Biochemist: The target is a STAS/SEC14 domain-containing protein from Chondromyces apiculatus: MSGQVQIGRHLFAVEPPDVIRVVLHGDLSAEELRETLTFERILAAESGRVLLMLDASDLGHVGSEARKAINETTDIPFRGYAVYGASFHARLIFNMMILVRKLLMKGEEVPAIFCATEAEARRWIEARRVALDGGERIR

The starting nanobody, numbered sequentially along its chain, is: DVQLQASGGGSVQAGGSLRLSCVASQNIDDLLGMGWYRQVPGSQRERVALILPKSTLYAGSVEGRFTISRDNAKNSIYLQMNNLKPEDSAVYYCRAFAKNTYWGQGTQVTVSS

Folding the sequences together gives this model.
């Protein structure tokens, strides 16, 4: 990995050129989320896009202030979300956050997958990158 | 606008040290973050180190050798570069992140073997 930092109990890793992997451990505060968003903005300015890969297998509570921080993401060029290991409850939270962002973006949708394993998420990310580089959409 | 003045470049032999400085025109507490980038002719600028309010990020090639720091009272960030190698030779740029992103003038670092 081309760089890694711990933010609270969470790990944030840059996987060049355009993947950001977050490994979640425990509760996610708004402050922690905002620092990760700042890194994502900086790295997106270099790559032009972000493919977000989330390990949610150890995610705890996501409070209302953290969920509202999705309103602060409209300037980040997300082009894919791959979430793995999420509980049913975590998937509902992430789907709600994705929906809210879509509405803020006037219906512009970012493809997402919820899957069981890191290997599945990586295959999806690679397929997504191929489609983006070829100008095609992933269905 | 944020104006940035970088300094401290020079020539050293391999194994040597240099300390780069970057002074910002506004209070760096108000910025989202700052960082150091470097460029060799014919290449894109590459990220060397970032400093945010609670965290730092280093390129793998410099981790353990370079240290980014800040001094809010002097409105400055620094890059301490130890155990320099010929491949560290580049023009080094300071960058600030706010609503927009801002660049300083480059300072040349040359490491001879």
């Amino acid at each position: 990995m081309s760089g890694q930092v711990q933010i609270g109990r969470h790990l944030f890793a840059v996987e060049p050129p355009d993947v950001i992997r977050v490994v979640l451990h425990g509760d996610l505060s708004a402050e922690e989320l905002r620092e990760t968003l700042t890194f994502e903005r900086i790295l997106a300015a270099e790559s032009g896009r972000v493919l977000l890969m989330l390990d949610a297998s150890d995610l705890g509570h996501v409070g209302s202030e953290a969920r509202k921080a999705i309103n602060e993401t409209t300037d980040i060029p997300f082009r894919g979300y791959a979430v793995y290991g999420a509980s049913f409850h975590a998937r509902l939270i992430f789907n709600m956050m994705i929906l809210v962002r879509k509405l803020l973006m006037k219906g512009e949708e970012v493809p997402a997958i919820f899957c069981a394993t890191e290997a599945e998420a990586r295959r999806w990310i690679e397929a997504r990158r191929v489609a983006l580089d070829g100008g095609e959409r992933i269905r | 606008d944020v104006q940035l003045q970088a300094s401290g470049g020079g020539s050293v032999q391999a194994g040597g040290s240099l300390r780069l400085s970057c002074v910002a025109s506004q209070n760096i507490d108000d910025l989202l973050g700052m960082g150091w980038y470097r460029q060799v002719p014919g290449s894109q600028r590459e990220r060397v180190a970032l400093i945010l309010p609670k965290s730092t990020l280093y390129a793998g090639s410099v981790e353990g050798r370079f240290t980014i720091s800040r001094d809010n009272a002097k409105n400055s960030i620094y890059l301490q570069m130890n155990n320099l190698k010929p491949e560290d030779s580049a023009v080094y740029y300071c960058r600030a992140f706010a609503k927009n992103t801002y660049w300083g003038q480059g300072t040349q670092v040359t490491v001879s073997s």

Structural biologist: All the structures and effects we discuss are computed predictions, not measurements.

Biochemist: In the binder's CDR2, Pro53 grazes target Glu35 and Thr56 grazes target Val5. Is Pro53Arg/Thr56Ala likely to strengthen binding?

Structural biologist: Yes, likely, and this mutant becomes the template. Arg53 makes no lasting contact and Ala56 still only brushes Val5, but binder Leu57 gains target Leu43, and binder Gly60 forms a backbone hydrogen bond with target Ser2. The benefit may be indirect, through how the loop settles.

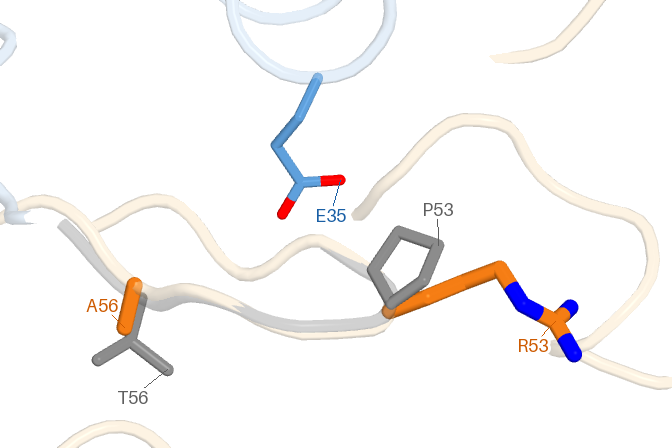
Pro53Arg/Thr56Ala near target Glu35, with old side chains gray, new ones orange and target residues blue. These views use one predicted model apiece and draw its polar contacts as dashes; the description keeps to bonds found in a majority of the models.

Biochemist: Binder Leu50 rests against target Phe39 and Ile42, and Lys54 forms a salt bridge with target Glu31. Is Leu50Met/Lys54Arg a predicted improvement?

Structural biologist: No, a regression. Both new residues keep those partners. Binder Arg95 gains a salt bridge to target Glu46, while binder Arg47 stops packing against it. That exchange doesn't clearly explain the drop.

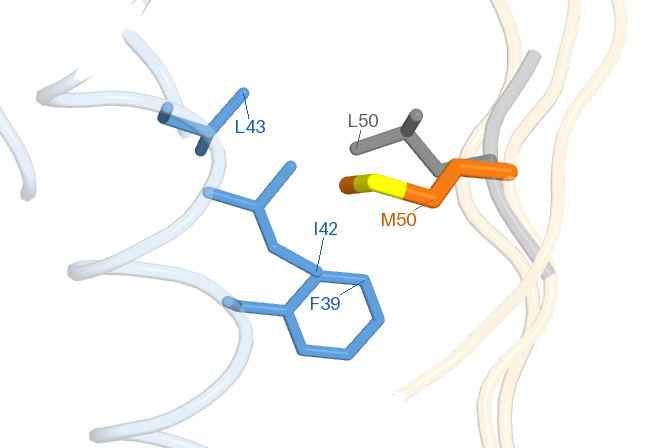
Leu50Met beside target Phe39, Ile42 and Leu43.

Biochemist: Binder Leu32, in CDR1, skims target Thr38, while Leu57 covers target Gly3, Gln4, Val5, Phe39 and Leu43. Would Leu32Phe/Leu50Arg/Leu57Ile make predicted binding worse or better?

Structural biologist: Far worse, with no reliable pose. Arg50 would bring a charge against the target's hydrophobic Phe39 and Ile42, a plausible cause, though three simultaneous substitutions leave it unproven.

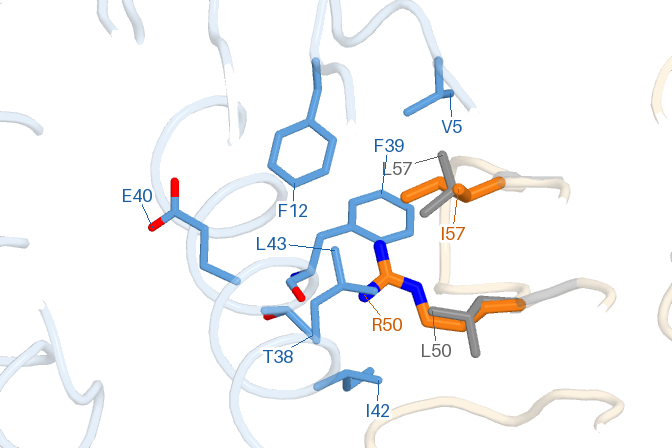
Leu50Arg and Leu57Ile laid onto the template's pose, near target Val5, Phe39, Ile42 and Leu43.

Biochemist: Binder Leu52 lies against target Glu35, Thr38 and Phe39, and Ala56 sits at the edge of Val5. Is a colleague right to expect poorer binding from Leu52Tyr/Ala56Thr?

Structural biologist: Yes, the prediction is much poorer. Tyr52 trades Glu35 for Ile42, and Thr56 hardly reaches Val5. Binder Arg53 and Phe97 gain contacts, but binder Arg47 and Leu57 both lose target Leu43. Tyrosine's hydroxyl may suit this greasy patch badly, although the reversal at 56 could contribute.

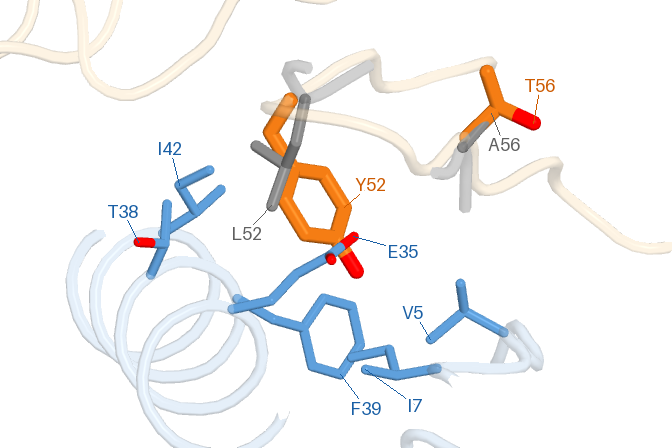
Leu52Tyr/Ala56Thr with target Val5, Thr38, Phe39 and Ile42.

Biochemist: Take Leu52 again, with CDR3's Arg95, which just brushes target Ala45 and Glu46. Is Leu52Phe/Arg95Lys likely to strengthen binding?

Structural biologist: Yes, likely, so both substitutions enter the template. Phe52 keeps leucine's three partners and adds target Val5 and Ile42, while Lys95 forms a salt bridge with Glu46. A nonpolar ring bridging the target's strand and helix seems a good fit, but either change could be responsible.

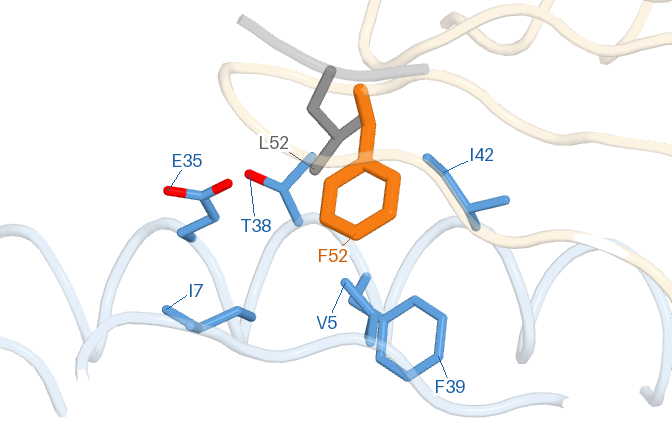
Leu52Phe among target Val5, Ile7, Glu35, Thr38, Phe39 and Ile42.

Biochemist: CDR1's Asp29 and Asp30 have no regular partners, while CDR3's Phe97 contacts target Ile42, Ala45 and Glu46. Does Asp29Ser/Asp30Ser/Phe97Glu improve the predicted binding?

Structural biologist: Yes, and it becomes the template. The serines stay off the target and Glu97 keeps only Ile42, but the pose shifts. Binder Arg47 now reaches target Met1 and hydrogen bonds to the Ile42 backbone, while binder Tyr37 lets go of target Glu46. The gain may come from this reseating, or from less negative charge in CDR1 near an acidic helix.

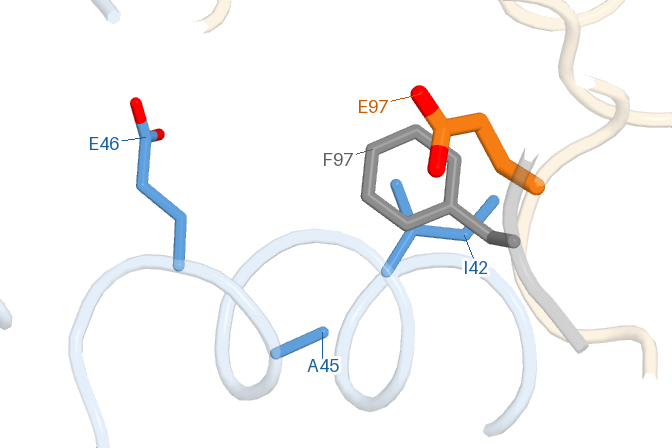
Phe97Glu beside target Ile42, Ala45 and Glu46.

Biochemist: Binder Phe52 now contacts target Val5, Ile7, Thr38, Phe39 and Ile42, and Leu57 contacts Ser2, Gly3, Val5, Val14 and Phe39. Hypothetically, is Phe52Met/Leu57Phe worse or better?

Structural biologist: Much worse, by prediction. Met52 touches only Glu35 and Phe39, while Phe57 keeps most of leucine's partners. Binder Leu32 and Arg53 also lose their packing against Glu35. I suspect a flexible methionine cannot fill the ring's space, though extra bulk at 57 may matter too.

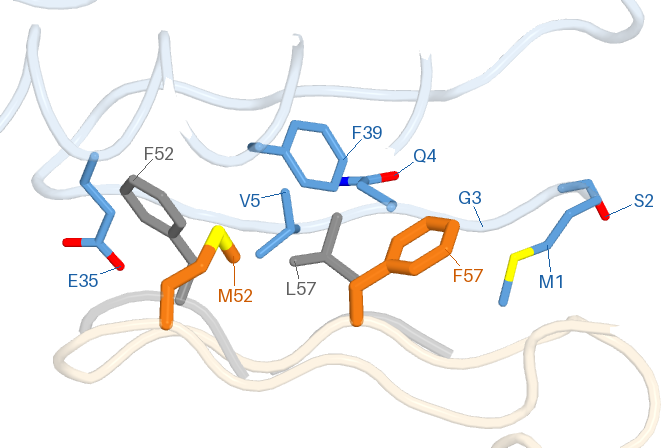
Phe52Met/Leu57Phe near target Val5, Glu35 and Phe39, with the template laid onto the new pose.

Biochemist: Ser29Asp/Phe52Leu changes a binder serine with no partner and that same ring. Is my colleague right that it should bind more poorly?

Structural biologist: Yes, the prediction agrees. Asp29 stays off the target, and Leu52 regains Glu35 but loses Val5, Ile7 and Ile42. The pose shifts, restoring binder Tyr37's hydrogen bond to target Glu46 while breaking Arg47's to Ile42. Leucine seems too small to span strand and helix.

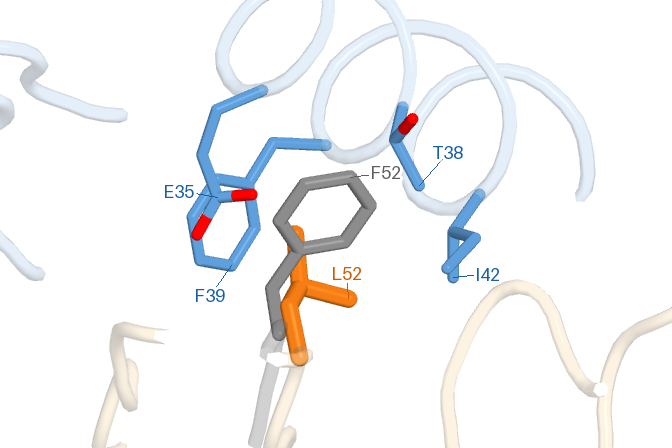
Phe52Leu with target Glu35, Thr38, Phe39 and Ile42, the template laid onto the new pose.

Biochemist: Binder Ser55 leans on target Val5, as does Leu57. Is Ser55Arg/Leu57Glu likely to strengthen binding?

Structural biologist: No, it probably weakens it greatly, and no convincing complex emerges. Glu57 would put a charge among target Val5, Val14 and Phe39, where shedding its water should be costly. Arg55 might also crowd the strand.

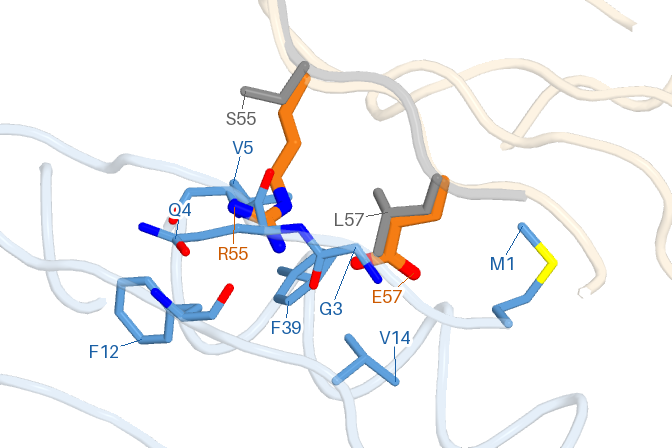
Ser55Arg/Leu57Glu laid onto the template's pose, near target Val5, Val14 and Phe39.

Biochemist: Binder Arg53 now forms a salt bridge with target Glu35, and Ala59 grazes target Met1. Is Arg53Tyr/Ala59Pro a computed improvement?

Structural biologist: No, a regression. Tyr53 packs against Glu35 and hydrogen bonds to it, Pro59 settles against Met1, and binder Tyr58 gains a backbone hydrogen bond to target Ser2. These additions may not repay the lost charge pairing, though proline could also strain the backbone.

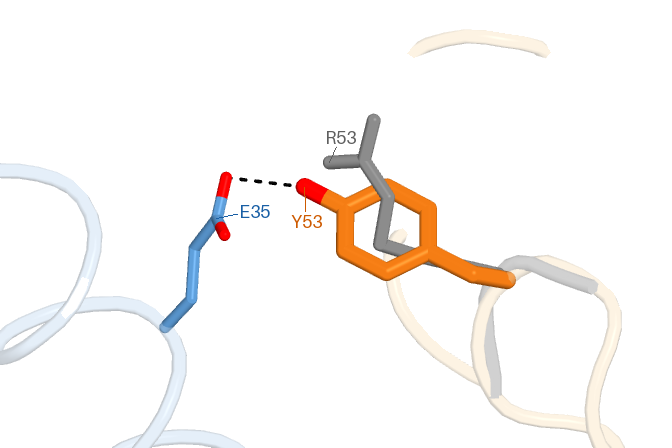
Arg53Tyr beside target Glu35.

Biochemist: Binder Gly33 has only a glancing contact with target Ile42, and Leu57 has its patch around Val5 and Phe39. Would Gly33Pro/Leu57Ala be predicted worse or better?

Structural biologist: Far worse, without a dependable pose. Alanine would probably leave much of that patch uncovered, and proline could distort the end of CDR1. Either might suffice.

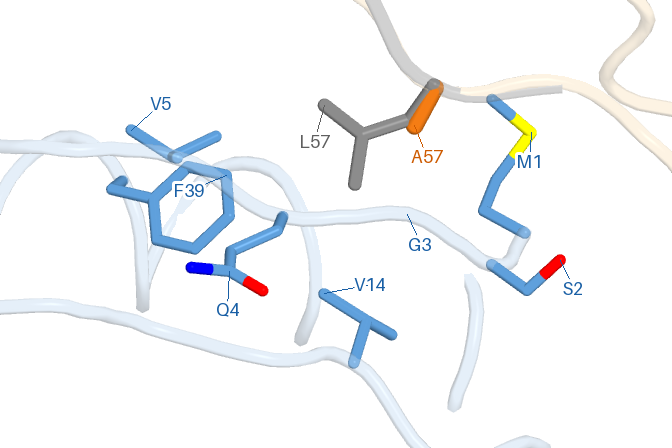
Leu57Ala laid onto the template's pose, near target Gly3, Val5, Val14 and Phe39.

Biochemist: Leu57Ile/Ala98Ser pairs that leucine with a CDR3 alanine that has no steady partner. Is my colleague right to expect weaker binding?

Structural biologist: No, predicted binding is comparable, and the template stays. Ile57 keeps target Ser2, Gly3 and Phe39, exchanging Val5 and Val14 for Met1 and Gln4. Ser98 remains off the target, and binder Ser55 hydrogen bonds to the backbone of target Gln6. A similar aliphatic side chain seems acceptable, which points to Phe32 or Arg50 in the earlier mutant containing Ile57.

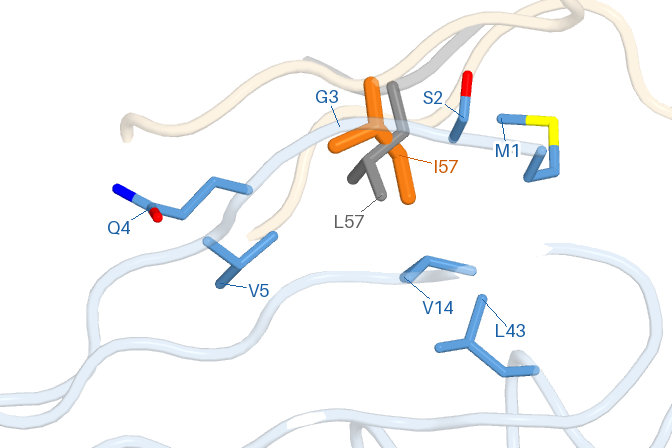
Leu57Ile with target Met1, Ser2, Gly3, Gln4, Val5 and Val14.

Biochemist: Binder Leu32 sits against target Glu35 and Thr38, with Gly33 just short of Ile42. Is Leu32Tyr/Gly33Tyr likely to strengthen binding?

Structural biologist: No, it probably weakens it severely, and the pose becomes uncertain. Two large rings may not fit against the helix, or position 33 may need glycine's backbone freedom.

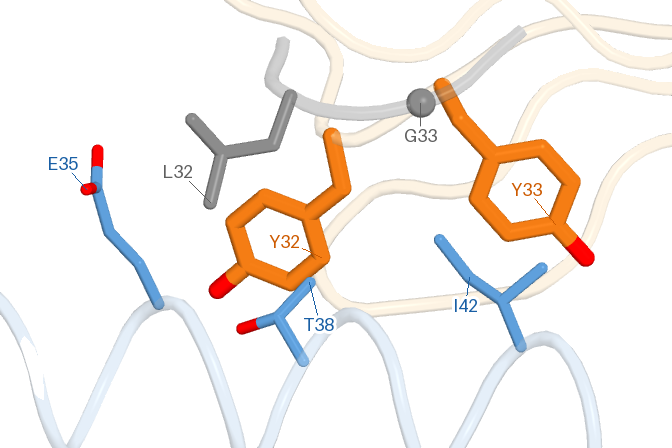
Leu32Tyr/Gly33Tyr near target Glu35, Thr38 and Ile42.

Biochemist: Back to binder Ser55 and Leu57, which share target Val5. Does Ser55Asp/Leu57Ser improve the prediction?

Structural biologist: No, it is a large regression, with no trustworthy binding mode. Serine would remove most of leucine's hydrophobic surface, and aspartate would place a charge beside Val5. The two effects cannot be separated.

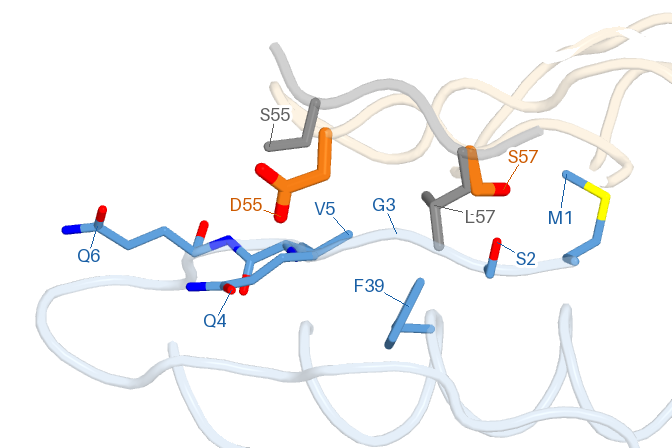
Ser55Asp/Leu57Ser laid onto the template's pose, near target Gly3, Val5 and Phe39.

Biochemist: Binder Phe52 and Glu97 both touch target Ile42. Would Phe52Leu/Glu97Phe make modelled binding worse or better?

Structural biologist: Worse. Phe97 touches only Ile42, as glutamate does, while Leu52 again retreats to Glu35, Thr38 and Phe39. The pose shifts, and binder Leu32 loses Glu35 and Thr38. A ring at 97 apparently cannot replace the one at 52.

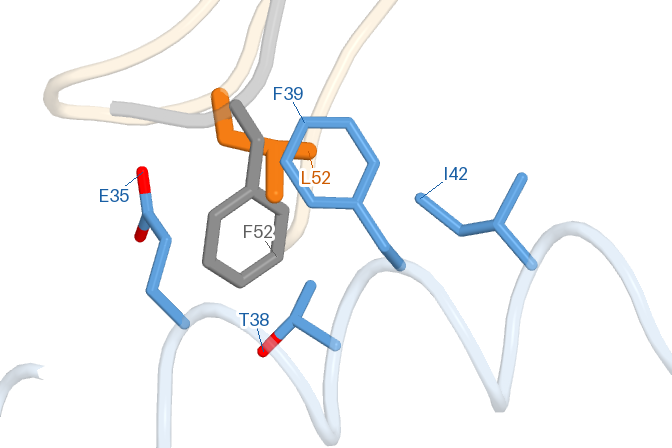
Phe52Leu with target Glu35, Thr38, Phe39 and Ile42, the template laid onto the new pose.

Biochemist: Binder Phe52 and Leu57 share target Val5 and Phe39. Is my colleague right that Phe52Trp/Leu57Arg should bind more poorly?

Structural biologist: Yes, far more poorly in the prediction, which finds no credible pose. Tryptophan may overfill the space between strand and helix, and arginine would bring a charge into leucine's nonpolar site.

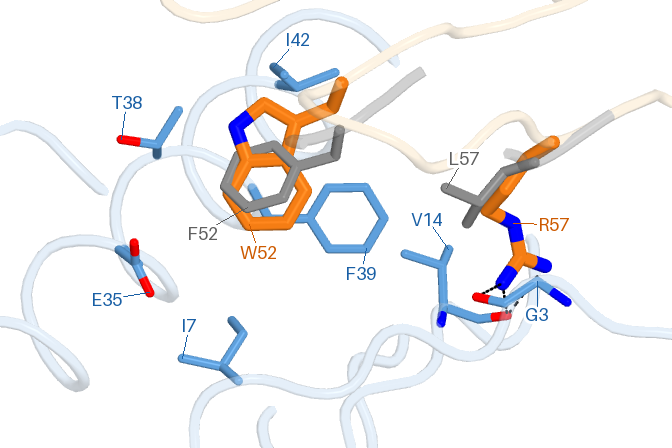
Phe52Trp/Leu57Arg near target Ile7, Val14, Thr38, Phe39 and Ile42.

Biochemist: Binder Ser30 has no stable contact, while Phe52 and Glu97 meet target Ile42. Is Ser30Asp/Phe52Leu/Glu97Phe likely to strengthen binding?

Structural biologist: No, it probably weakens it. Asp30 finds no partner, Phe97 keeps Ile42, and Leu52 loses Val5, Ile7 and Ile42 as the pose shifts. All three mutants with Phe52Leu show that same loss, which implicates it, although it never appears alone.

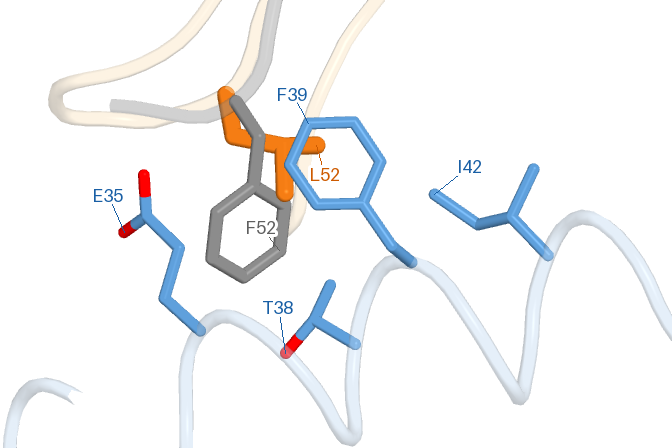
Phe52Leu beside target Glu35, Thr38, Phe39 and Ile42, the template laid onto the new pose.

Biochemist: Which design comes out best overall?

Structural biologist: The template carrying Asp29Ser/Asp30Ser/Leu52Phe/Pro53Arg/Thr56Ala/Arg95Lys/Phe97Glu. It has a confidently modelled interface and is predicted to bind far better than the start: DVQLQASGGGSVQAGGSLRLSCVASQNISSLLGMGWYRQVPGSQRERVALIFRKSALYAGSVEGRFTISRDNAKNSIYLQMNNLKPEDSAVYYCKAEAKNTYWGQGTQVTVSS

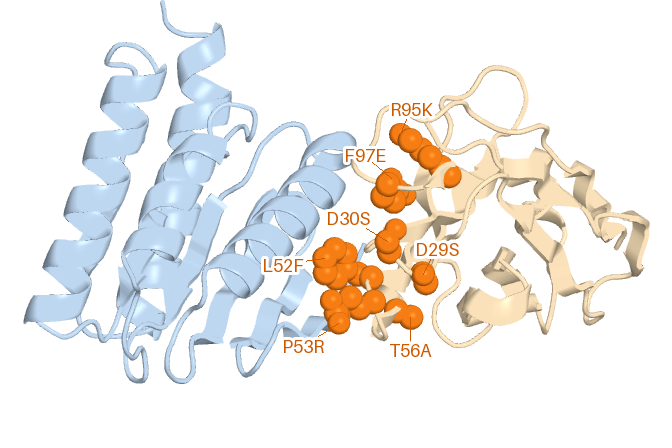
The final complex, with the target pale blue, the binder pale orange and the substituted side chains as orange spheres.

Biochemist: So what does this target want from a binder?

Structural biologist: The predictions favor hydrophobic CDR2 side chains covering target Val5, Ile7 and Val14 on the strands and Phe39 and Ile42 on the helix. That means phenylalanine at binder position 52, leucine or isoleucine at 57, and leucine at 50. Around this core, they favor positive charges facing the target's glutamates: Arg53 at Glu35, and framework Arg47 at Glu46, where it also hydrogen bonds to the Ile42 backbone. Binder Leu32 rests on the helix, small Ser55 lies against Val5, and Tyr58 pairs its backbone with target Ser2. Glu97 touches Ile42, but its benefit is not separable from the serines at 29 and 30.

The predictions disfavor charge at 50, 55 or 57, small side chains at 57, rings at 32 or 33, proline at 33, and leucine, methionine, tyrosine or tryptophan at 52. Every mutant combines substitutions, so these individual preferences remain inferences.